A tryptophan on a helix, with an aspartate next to it, is the landmark of this site on a DUF4314 domain-containing protein from Streptomycetaceae. Nearby, strands and loops present glutamates, aspartates and arginines. The binder is a 124-residue nanobody, numbered sequentially along its chain and not by an antibody scheme. All structures and outcomes here are computed, and none has been checked by experiment.

The target sequence is: MLLARVVQTCSGHPSQWDAWTADGQYLYLRYRHGEGCVERHPGPYTDTQETWDDGLSALVVEWDDGTERGVISLEDFLTASGRPALAPGASVSVGTGLGGR

The starting nanobody is: QVQLVESGGGLVQAGGSLRLSCAASGRTSGLRSMGWFRQAPGKEREFVAAIRLSTGRTYYADSVKGRFTISRDNAKNTVYLQMNSLKPEDTAVYYCAASNRPDDPDLEEDYNYWGQGTQVTVSS

The two are predicted to dock like this:
Amino acid sequence: MLLARVVQTCSGHPSQWDAWTADGQYLYLRYRHGEGCVERHPGPYTDTQETWDDGLSALVVEWDDGTERGVISLEDFLTASGRPALAPGASVSVGTGLGGR
Amino acid sequence: QVQLVESGGGLVQAGGSLRLSCAASGRTSGLRSMGWFRQAPGKEREFVAAIRLSTGRTYYADSVKGRFTISRDNAKNTVYLQMNSLKPEDTAVYYCAASNRPDDPDLEEDYNYWGQGTQVTVSS
């Protein structure tokens, strides 16, 4: 699975990104307390608590690196996840709502 | 959409051991964590232990660290609580709980599903 667009939504504690494949599949990326996860959700404008509770989300991958860290670069996040990866020419940016989480 | 069934409770002397089991059935594919809470008479329900189903990372209340061990069997959708060196203050109803959320698993408000509870009584 290849990401065409990635937007950082929180830079630390947790580290978070919104991500999309070329065909528009939204992925939620989160790293907190040494735990990273990649989840498929209907979209970034959907309340994630409801999508978790209603079964509308799906876990792609989750890992624990044994630390209590909440800051990780996108490059290290994607390397640790093993899935997904950046497509050639992917757009990577910082979102305007960083403080709002 | 998820049912939890506890087993393994009972009466045991102080210093003894018990193993609790909790089997999950139904729509289990979305579960992120399973764990145990307990409630003694006249007290609020408190966190005991939890496990992240995908990674096996464990979490324990300070009062049980070193004495209790949580584990999982992914093929059976079952978690276990091995309780060693039991004390009279461990006497409580033990509830299995499961969560669809990725949040820290020590907060009972984040748990979507609960078992009926199993009594553990530790005599002196």

At the outset, the binder's Arg32 in CDR1 forms salt bridges with target Glu39 and Glu62. In CDR2, binder Arg52 pairs with target Glu35, and binder Arg57 with target Asp64 and Glu68. CDR3 reaches the target's helical Trp52 and Asp53. Substitutions are always in the binder, and each candidate is compared with the baseline, the best design so far.

R101G+L107A+N112T comes out behind in the prediction. Binder Arg101 lies against target Trp52 and pairs with target Asp53, whereas glycine only grazes the ring. Binder Thr112 keeps the hydrogen bond to that aspartate, and position 107 makes no steady contact either way. Losing the side chain at 101 is the likeliest cost, and the starting design stays the baseline.

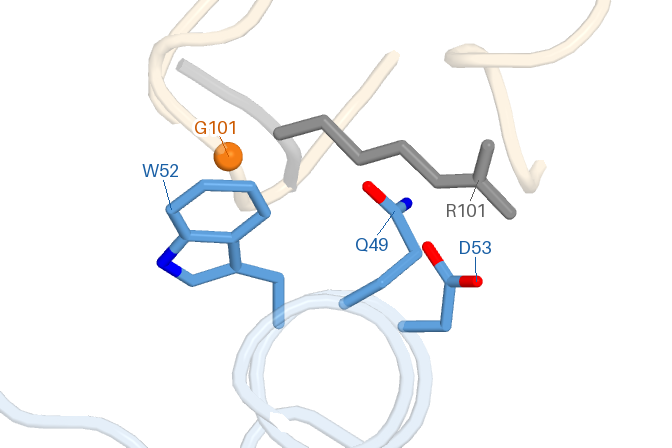
R101G beside target Gln49, Trp52 and Asp53, with the old side chain gray, the new one orange and target residues blue. Here and below, any dashes link polar atoms that lie close in one sampled model; the description keeps to bonds found in a majority of the models.

N100L+D106R comes out ahead in the prediction. In CDR3, Asn100 hardly reaches target Trp52 and Asp53, while leucine rests against both. Binder Arg106 only brushes target His33, which loses its hydrogen bond from binder Asp104, and binder Asp103 gains a salt bridge to target Arg32. Closer contact with the helix may help, as may added positive charge near an acidic surface. Both substitutions enter the baseline.

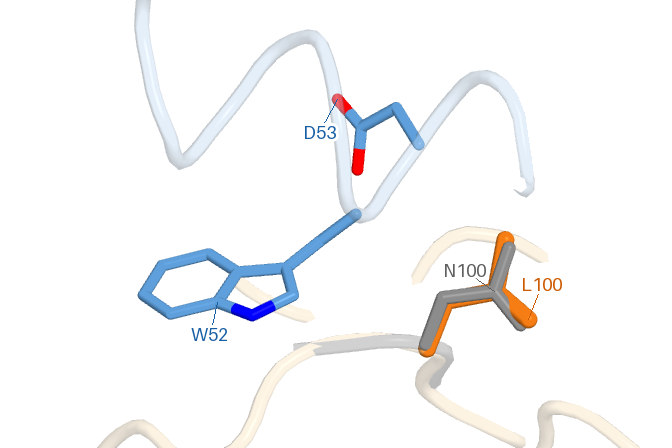
N100L beside target Trp52 and Asp53.

With R32P+L100P+D103S, the prediction falls far behind, and the model cannot place the binder with confidence. The substitutions remove the side chains that pair with target Glu39 and Glu62 and with target Arg30 and Arg32, along with the leucine on the helix. Proline may also distort both loops, so there are several possible causes.

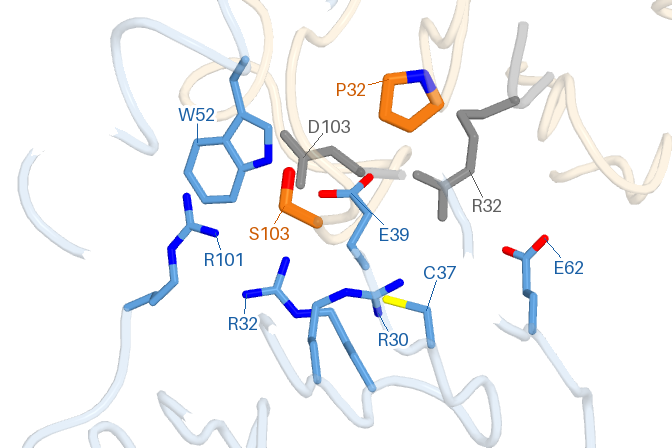
R32P and D103S with target Arg30, Arg32, Glu39 and Glu62.

S54V+D103F moves ahead in the prediction. In CDR2, valine gives up serine's hydrogen bond to target Glu62 but stays in contact. In CDR3, Phe103 trades the aspartate's salt bridges for contact with target Trp52 and Arg101. An aromatic ring suits such neighbors, since it can lie against both an indole and arginine's flat charged group, although the valine may share the credit. Both are carried forward.

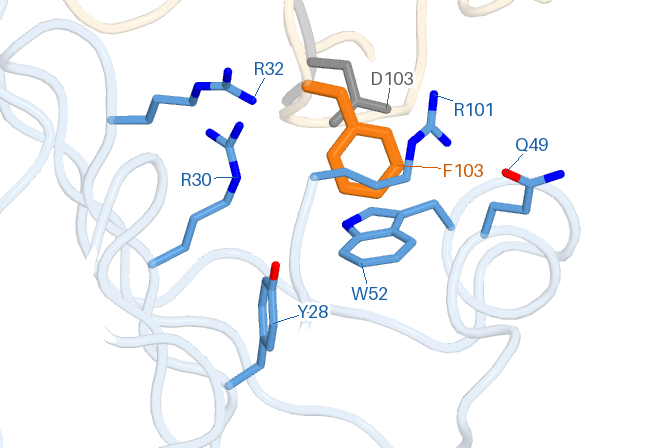
D103F among target Arg30, Arg32, Trp52 and Arg101.

G30A+R101T comes out level in the prediction. The new methyl of binder Ala30 reaches target Gly55. Binder Arg101 touches target Gln49 and pairs with target Asp53, but it also sits near the like charge of the target's own Arg101. Threonine gives up attraction and repulsion alike and settles on target Trp52. Gains and losses seem to cancel, and the baseline is unchanged.

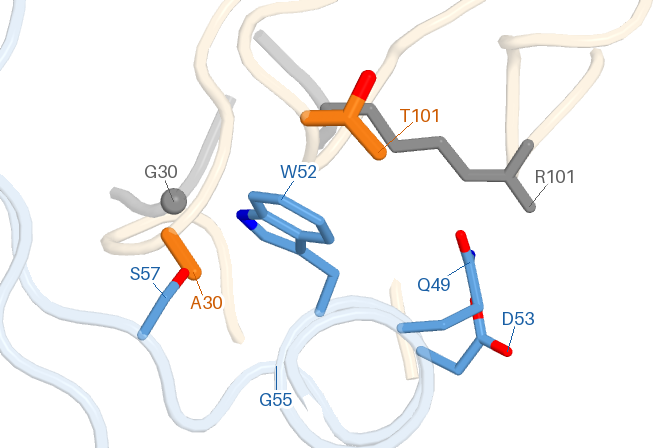
R101T and G30A near target Gln49, Trp52, Asp53 and Gly55.

L100I+N112R lands behind in the prediction. Isoleucine, branched closer to the backbone than leucine, keeps contact with target Trp52 but not Asp53. Binder Arg112 hydrogen-bonds to that aspartate's backbone and forms no salt bridge, despite the opposite charges. A poorer fit around the aspartate is plausible, but contacts are also gained elsewhere, so the explanation is incomplete.

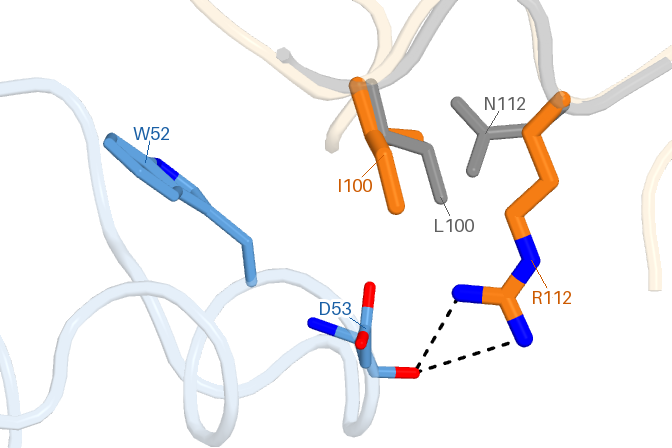
L100I and N112R beside target Trp52 and Asp53.

D104G+D110S puts the design far behind in the prediction. Binder Asp104 rests on target His33, and binder Asp110 forms a salt bridge with target Arg101. Neither replacement holds a steady contact. CDR3 probably loses useful anchoring, and glycine may loosen the loop further.

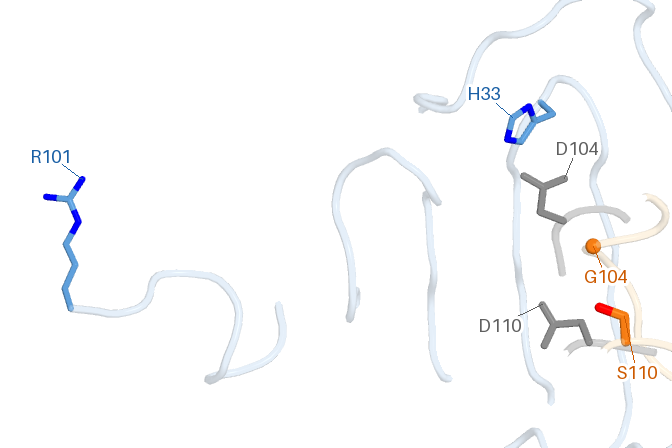
D104G and D110S with target His33 and Arg101.

For L100N+F103Y, the prediction comes out behind. Binder Asn100 touches target Trp52 and hydrogen-bonds to its backbone, but leaves Asp53. Binder Tyr103 keeps the phenylalanine's contacts, adds target Arg30 and hydrogen-bonds to target Gln49. These local contacts do not explain the decline, though in CDR2, Tyr59 no longer lies against target Glu35 and Arg57 loses a hydrogen bond to the backbone of target Thr67.

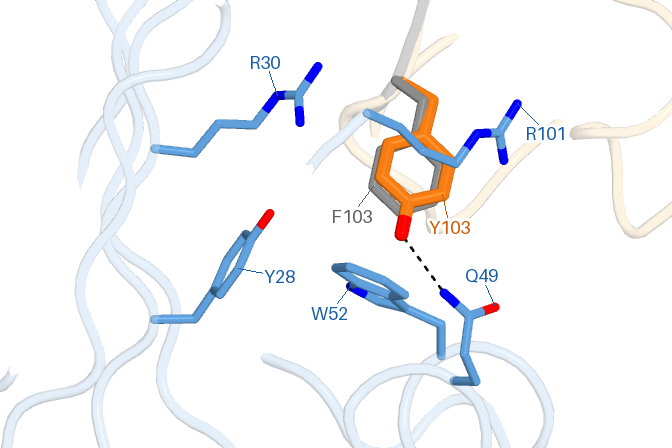
F103Y among target Arg30, Gln49, Trp52 and Arg101.

R52H+L100Q falls far behind in the prediction, with no reliable placement of the binder. Histidine is shorter than arginine and mostly uncharged, so it is unlikely to sustain the salt bridge from binder position 52 to target Glu35. Glutamine also replaces the leucine on the target helix, and its share of the loss is unknown.

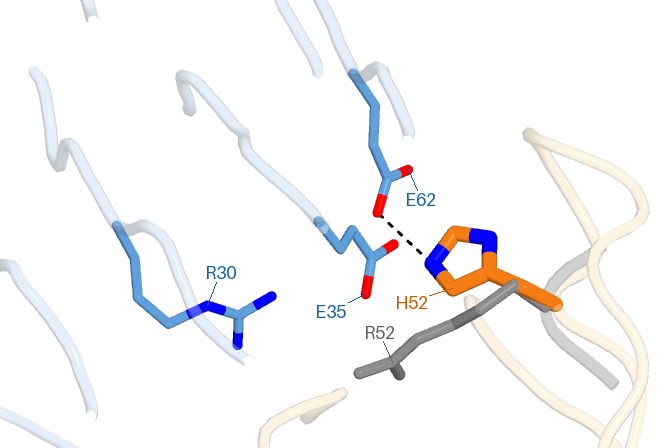
R52H near target Arg30, Glu35 and Glu62.

The prediction places V54L+Y59T far behind. Binder Leu54 touches target Glu62 just as valine does. Binder Tyr59 lies against target Glu35 and hydrogen-bonds to it, whereas threonine makes no steady contact. The tyrosine is the more likely loss: threonine also has a hydroxyl, but lacks the reach to deliver it.

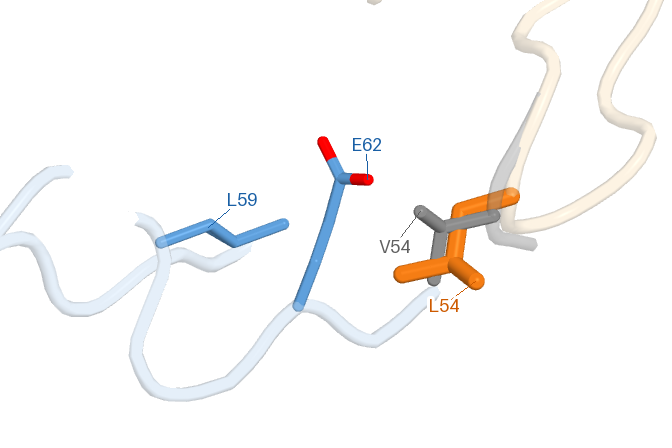
V54L beside target Leu59 and Glu62.

G30A+L100N+R101T comes out ahead in the prediction. Binder Ala30 meets target Gly55, Thr101 rests on target Trp52, and Asn100 both touches that tryptophan and hydrogen-bonds to its backbone. Binder Arg32 also gains target Cys37, and Phe103 gains target Arg30. Since G30A+R101T alone is level, the asparagine makes the difference in this setting. Yet it is absent from an earlier improvement and present in a setback, so its value appears to depend on its neighbors. All three substitutions join the baseline.

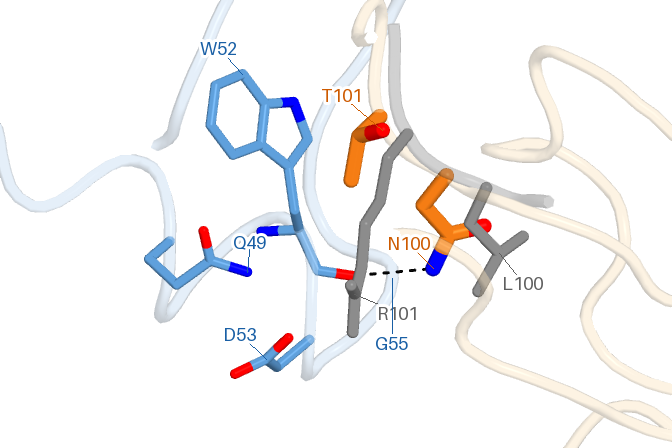
L100N and R101T beside target Gln49, Trp52, Asp53 and Gly55.

P102R+E109F comes out far behind in the prediction, leaving the binding position uncertain. Binder Pro102 nestles among target Arg30, Cys37 and Trp52, while Glu109 has no steady contact. An arginine at 102 would bring bulk and positive charge next to a target arginine and remove proline's restraint on the loop, making it the stronger suspect.

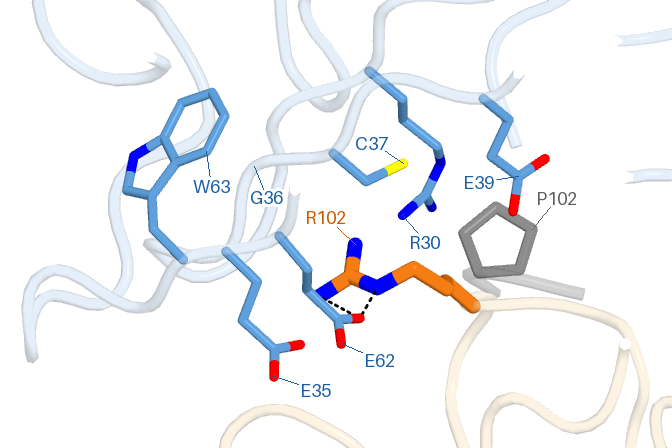
P102R near target Arg30, Glu35, Cys37 and Glu39.

A30G+R32I+F103R also drops far behind in the prediction and yields no trustworthy complex. Glycine removes the methyl that meets target Gly55, and isoleucine cannot pair with target Glu39 and Glu62. Arginine at binder position 103 would face target Arg30 and Arg101. Lost attraction and new repulsion could both contribute.

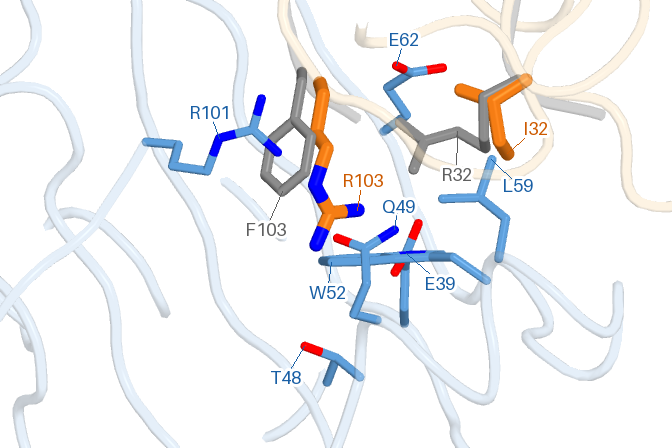
F103R and R32I, laid onto the baseline pose, with target Glu39, Trp52, Glu62 and Arg101.

With R52K+R57N, the design is far behind in the prediction. Binder Lys52 keeps the salt bridge to target Glu35 and adds one to Glu62, though it no longer packs against Glu35. Binder Asn57 manages only a hydrogen bond to target Asp64, where arginine pairs with Asp64 and Glu68, lies along Glu35 and bonds to the His33 backbone. The short, neutral residue at 57 looks like the larger problem.

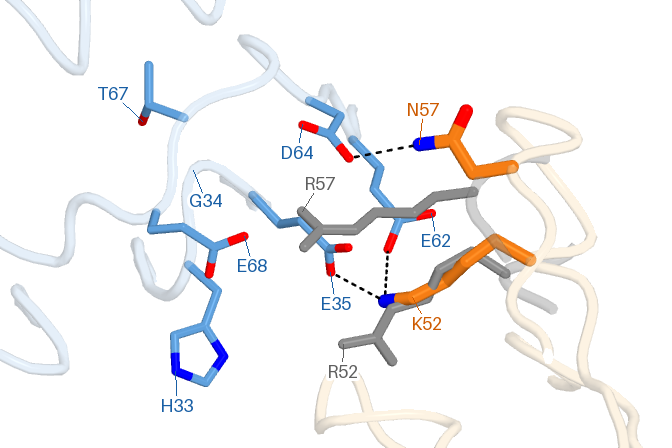
R57N and R52K among target His33, Glu35, Glu62, Asp64 and Glu68.

R32F+P102W comes out far behind in the prediction, and the binder finds no convincing position. Phenylalanine offers no charge to target Glu39 and Glu62, and tryptophan probably overfills the space that proline occupies by target Arg30 and Cys37. The success of the candidate carrying Phe103 does not extend to this aromatic pair.

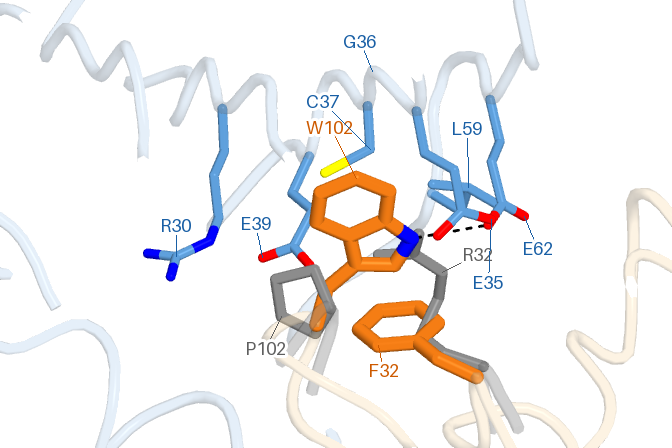
P102W and R32F near target Arg30, Cys37, Glu39 and Glu62.

Y59I+P102S ends up far behind in the prediction, again without a dependable complex. Isoleucine cannot supply tyrosine's hydrogen bond to target Glu35. Serine is small enough for binder position 102, so if that substitution contributes, crowding is an unlikely cause. Proline's rigid, nonpolar ring may be what the position needs.

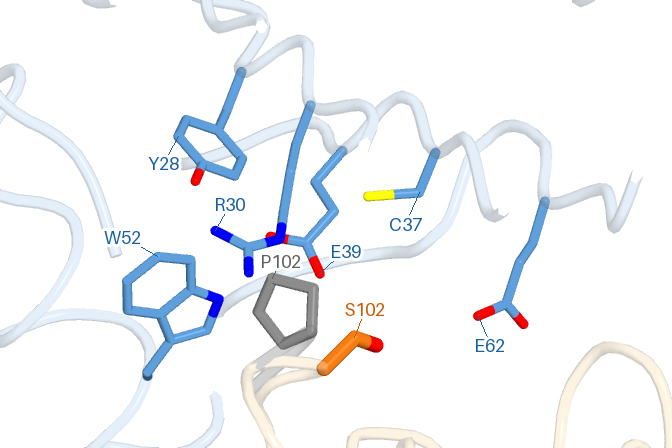
P102S, laid onto the baseline pose, with target Arg30, Cys37 and Trp52.

For R52Y+R57Y, the prediction is far behind and the docking is unresolved. Tyrosines can donate hydrogen bonds, but they leave CDR2 without the arginines that balance target Glu35, Asp64 and Glu68. This acidic patch seems to need positive charge, which size and polarity do not replace.

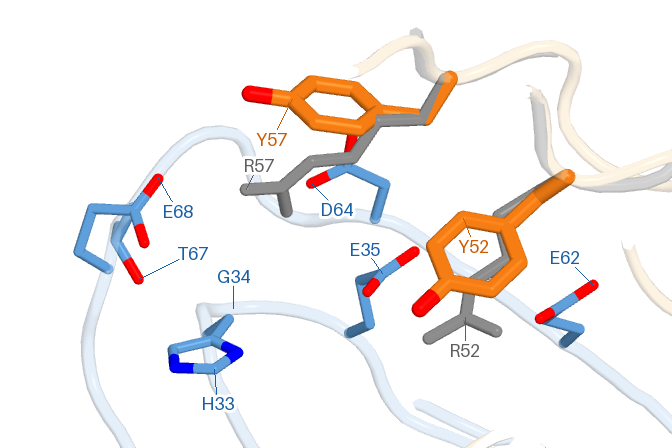
R57Y and R52Y, laid onto the baseline pose, with target Glu35, Asp64 and Glu68.

R57I+F103Y comes out far behind in the prediction, and the binder shifts on the target. Binder Ile57 touches target Leu59 in place of the arginine's acidic partners. Binder Tyr103 leaves target Arg30 and Trp52 to lie against target Gly100 and Arg101. Tyrosine stays beside the tryptophan in the earlier candidate that retains Arg57, which suggests that losing this arginine lets the binder slip.

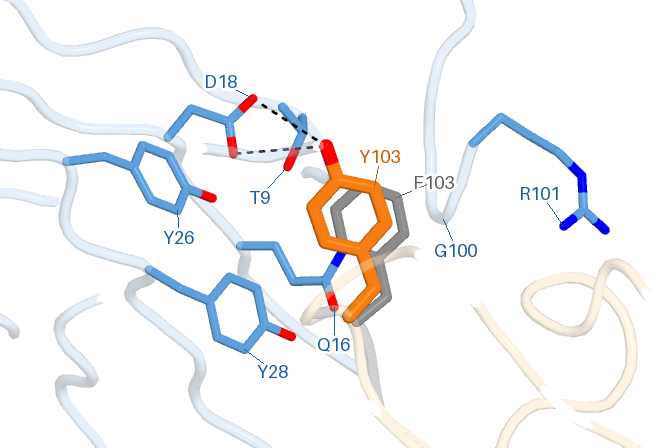
F103Y, with the baseline binder laid onto the new pose, near target Tyr28, Gly100 and Arg101.

The best design overall is the baseline established by G30A+L100N+R101T. It differs from the start by G30A+S54V+R101T+D103F+D106R, with position 100 back at its original asparagine. It comes out far ahead of the start in the prediction, and its interface is modelled with confidence.

Its sequence is: QVQLVESGGGLVQAGGSLRLSCAASGRTSALRSMGWFRQAPGKEREFVAAIRLVTGRTYYADSVKGRFTISRDNAKNTVYLQMNSLKPEDTAVYYCAASNTPFDPRLEEDYNYWGQGTQVTVSS

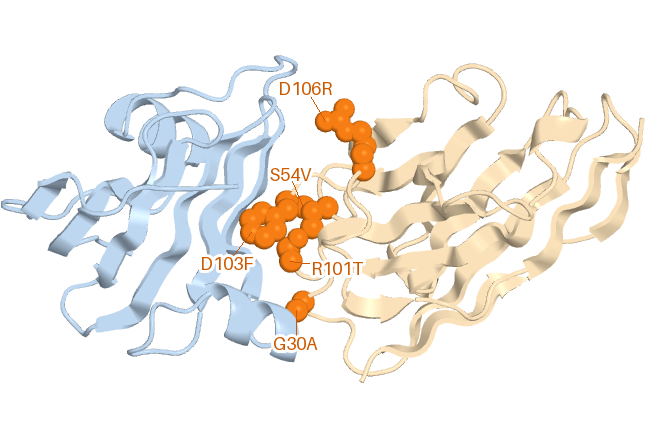
The whole final complex, with the target pale blue, the binder pale orange and side chains that differ from the start as orange spheres.

Against this target, the predictions favor positive charge on the acidic patch and close, mostly uncharged packing around the tryptophan. Binder Arg32 serves target Glu39 and Glu62, binder Arg52 serves target Glu35, and binder Arg57 serves target Asp64 and Glu68. Binder Tyr59 adds a long-reaching hydrogen bond to target Glu35, while the compact Val54 ends up against target Leu59.

Around target Trp52, the favored CDR3 has an asparagine at 100 that bonds to the target backbone, a threonine at 101, a proline at 102 and a phenylalanine at 103 that also meets target Arg30 and Arg101. At the edges, binder Ala30 touches target Gly55, binder Asp110 pairs with target Arg101, and binder Asn112 hydrogen-bonds to target Asp53.

The predictions disfavor candidates that neutralize the binder's arginines at 32, 52 or 57, replace its Tyr59 or Pro102, put tyrosine or arginine at 103, or strip its Asp104 and Asp110 together. Each of these changes comes with other substitutions, so the individual costs remain inferences.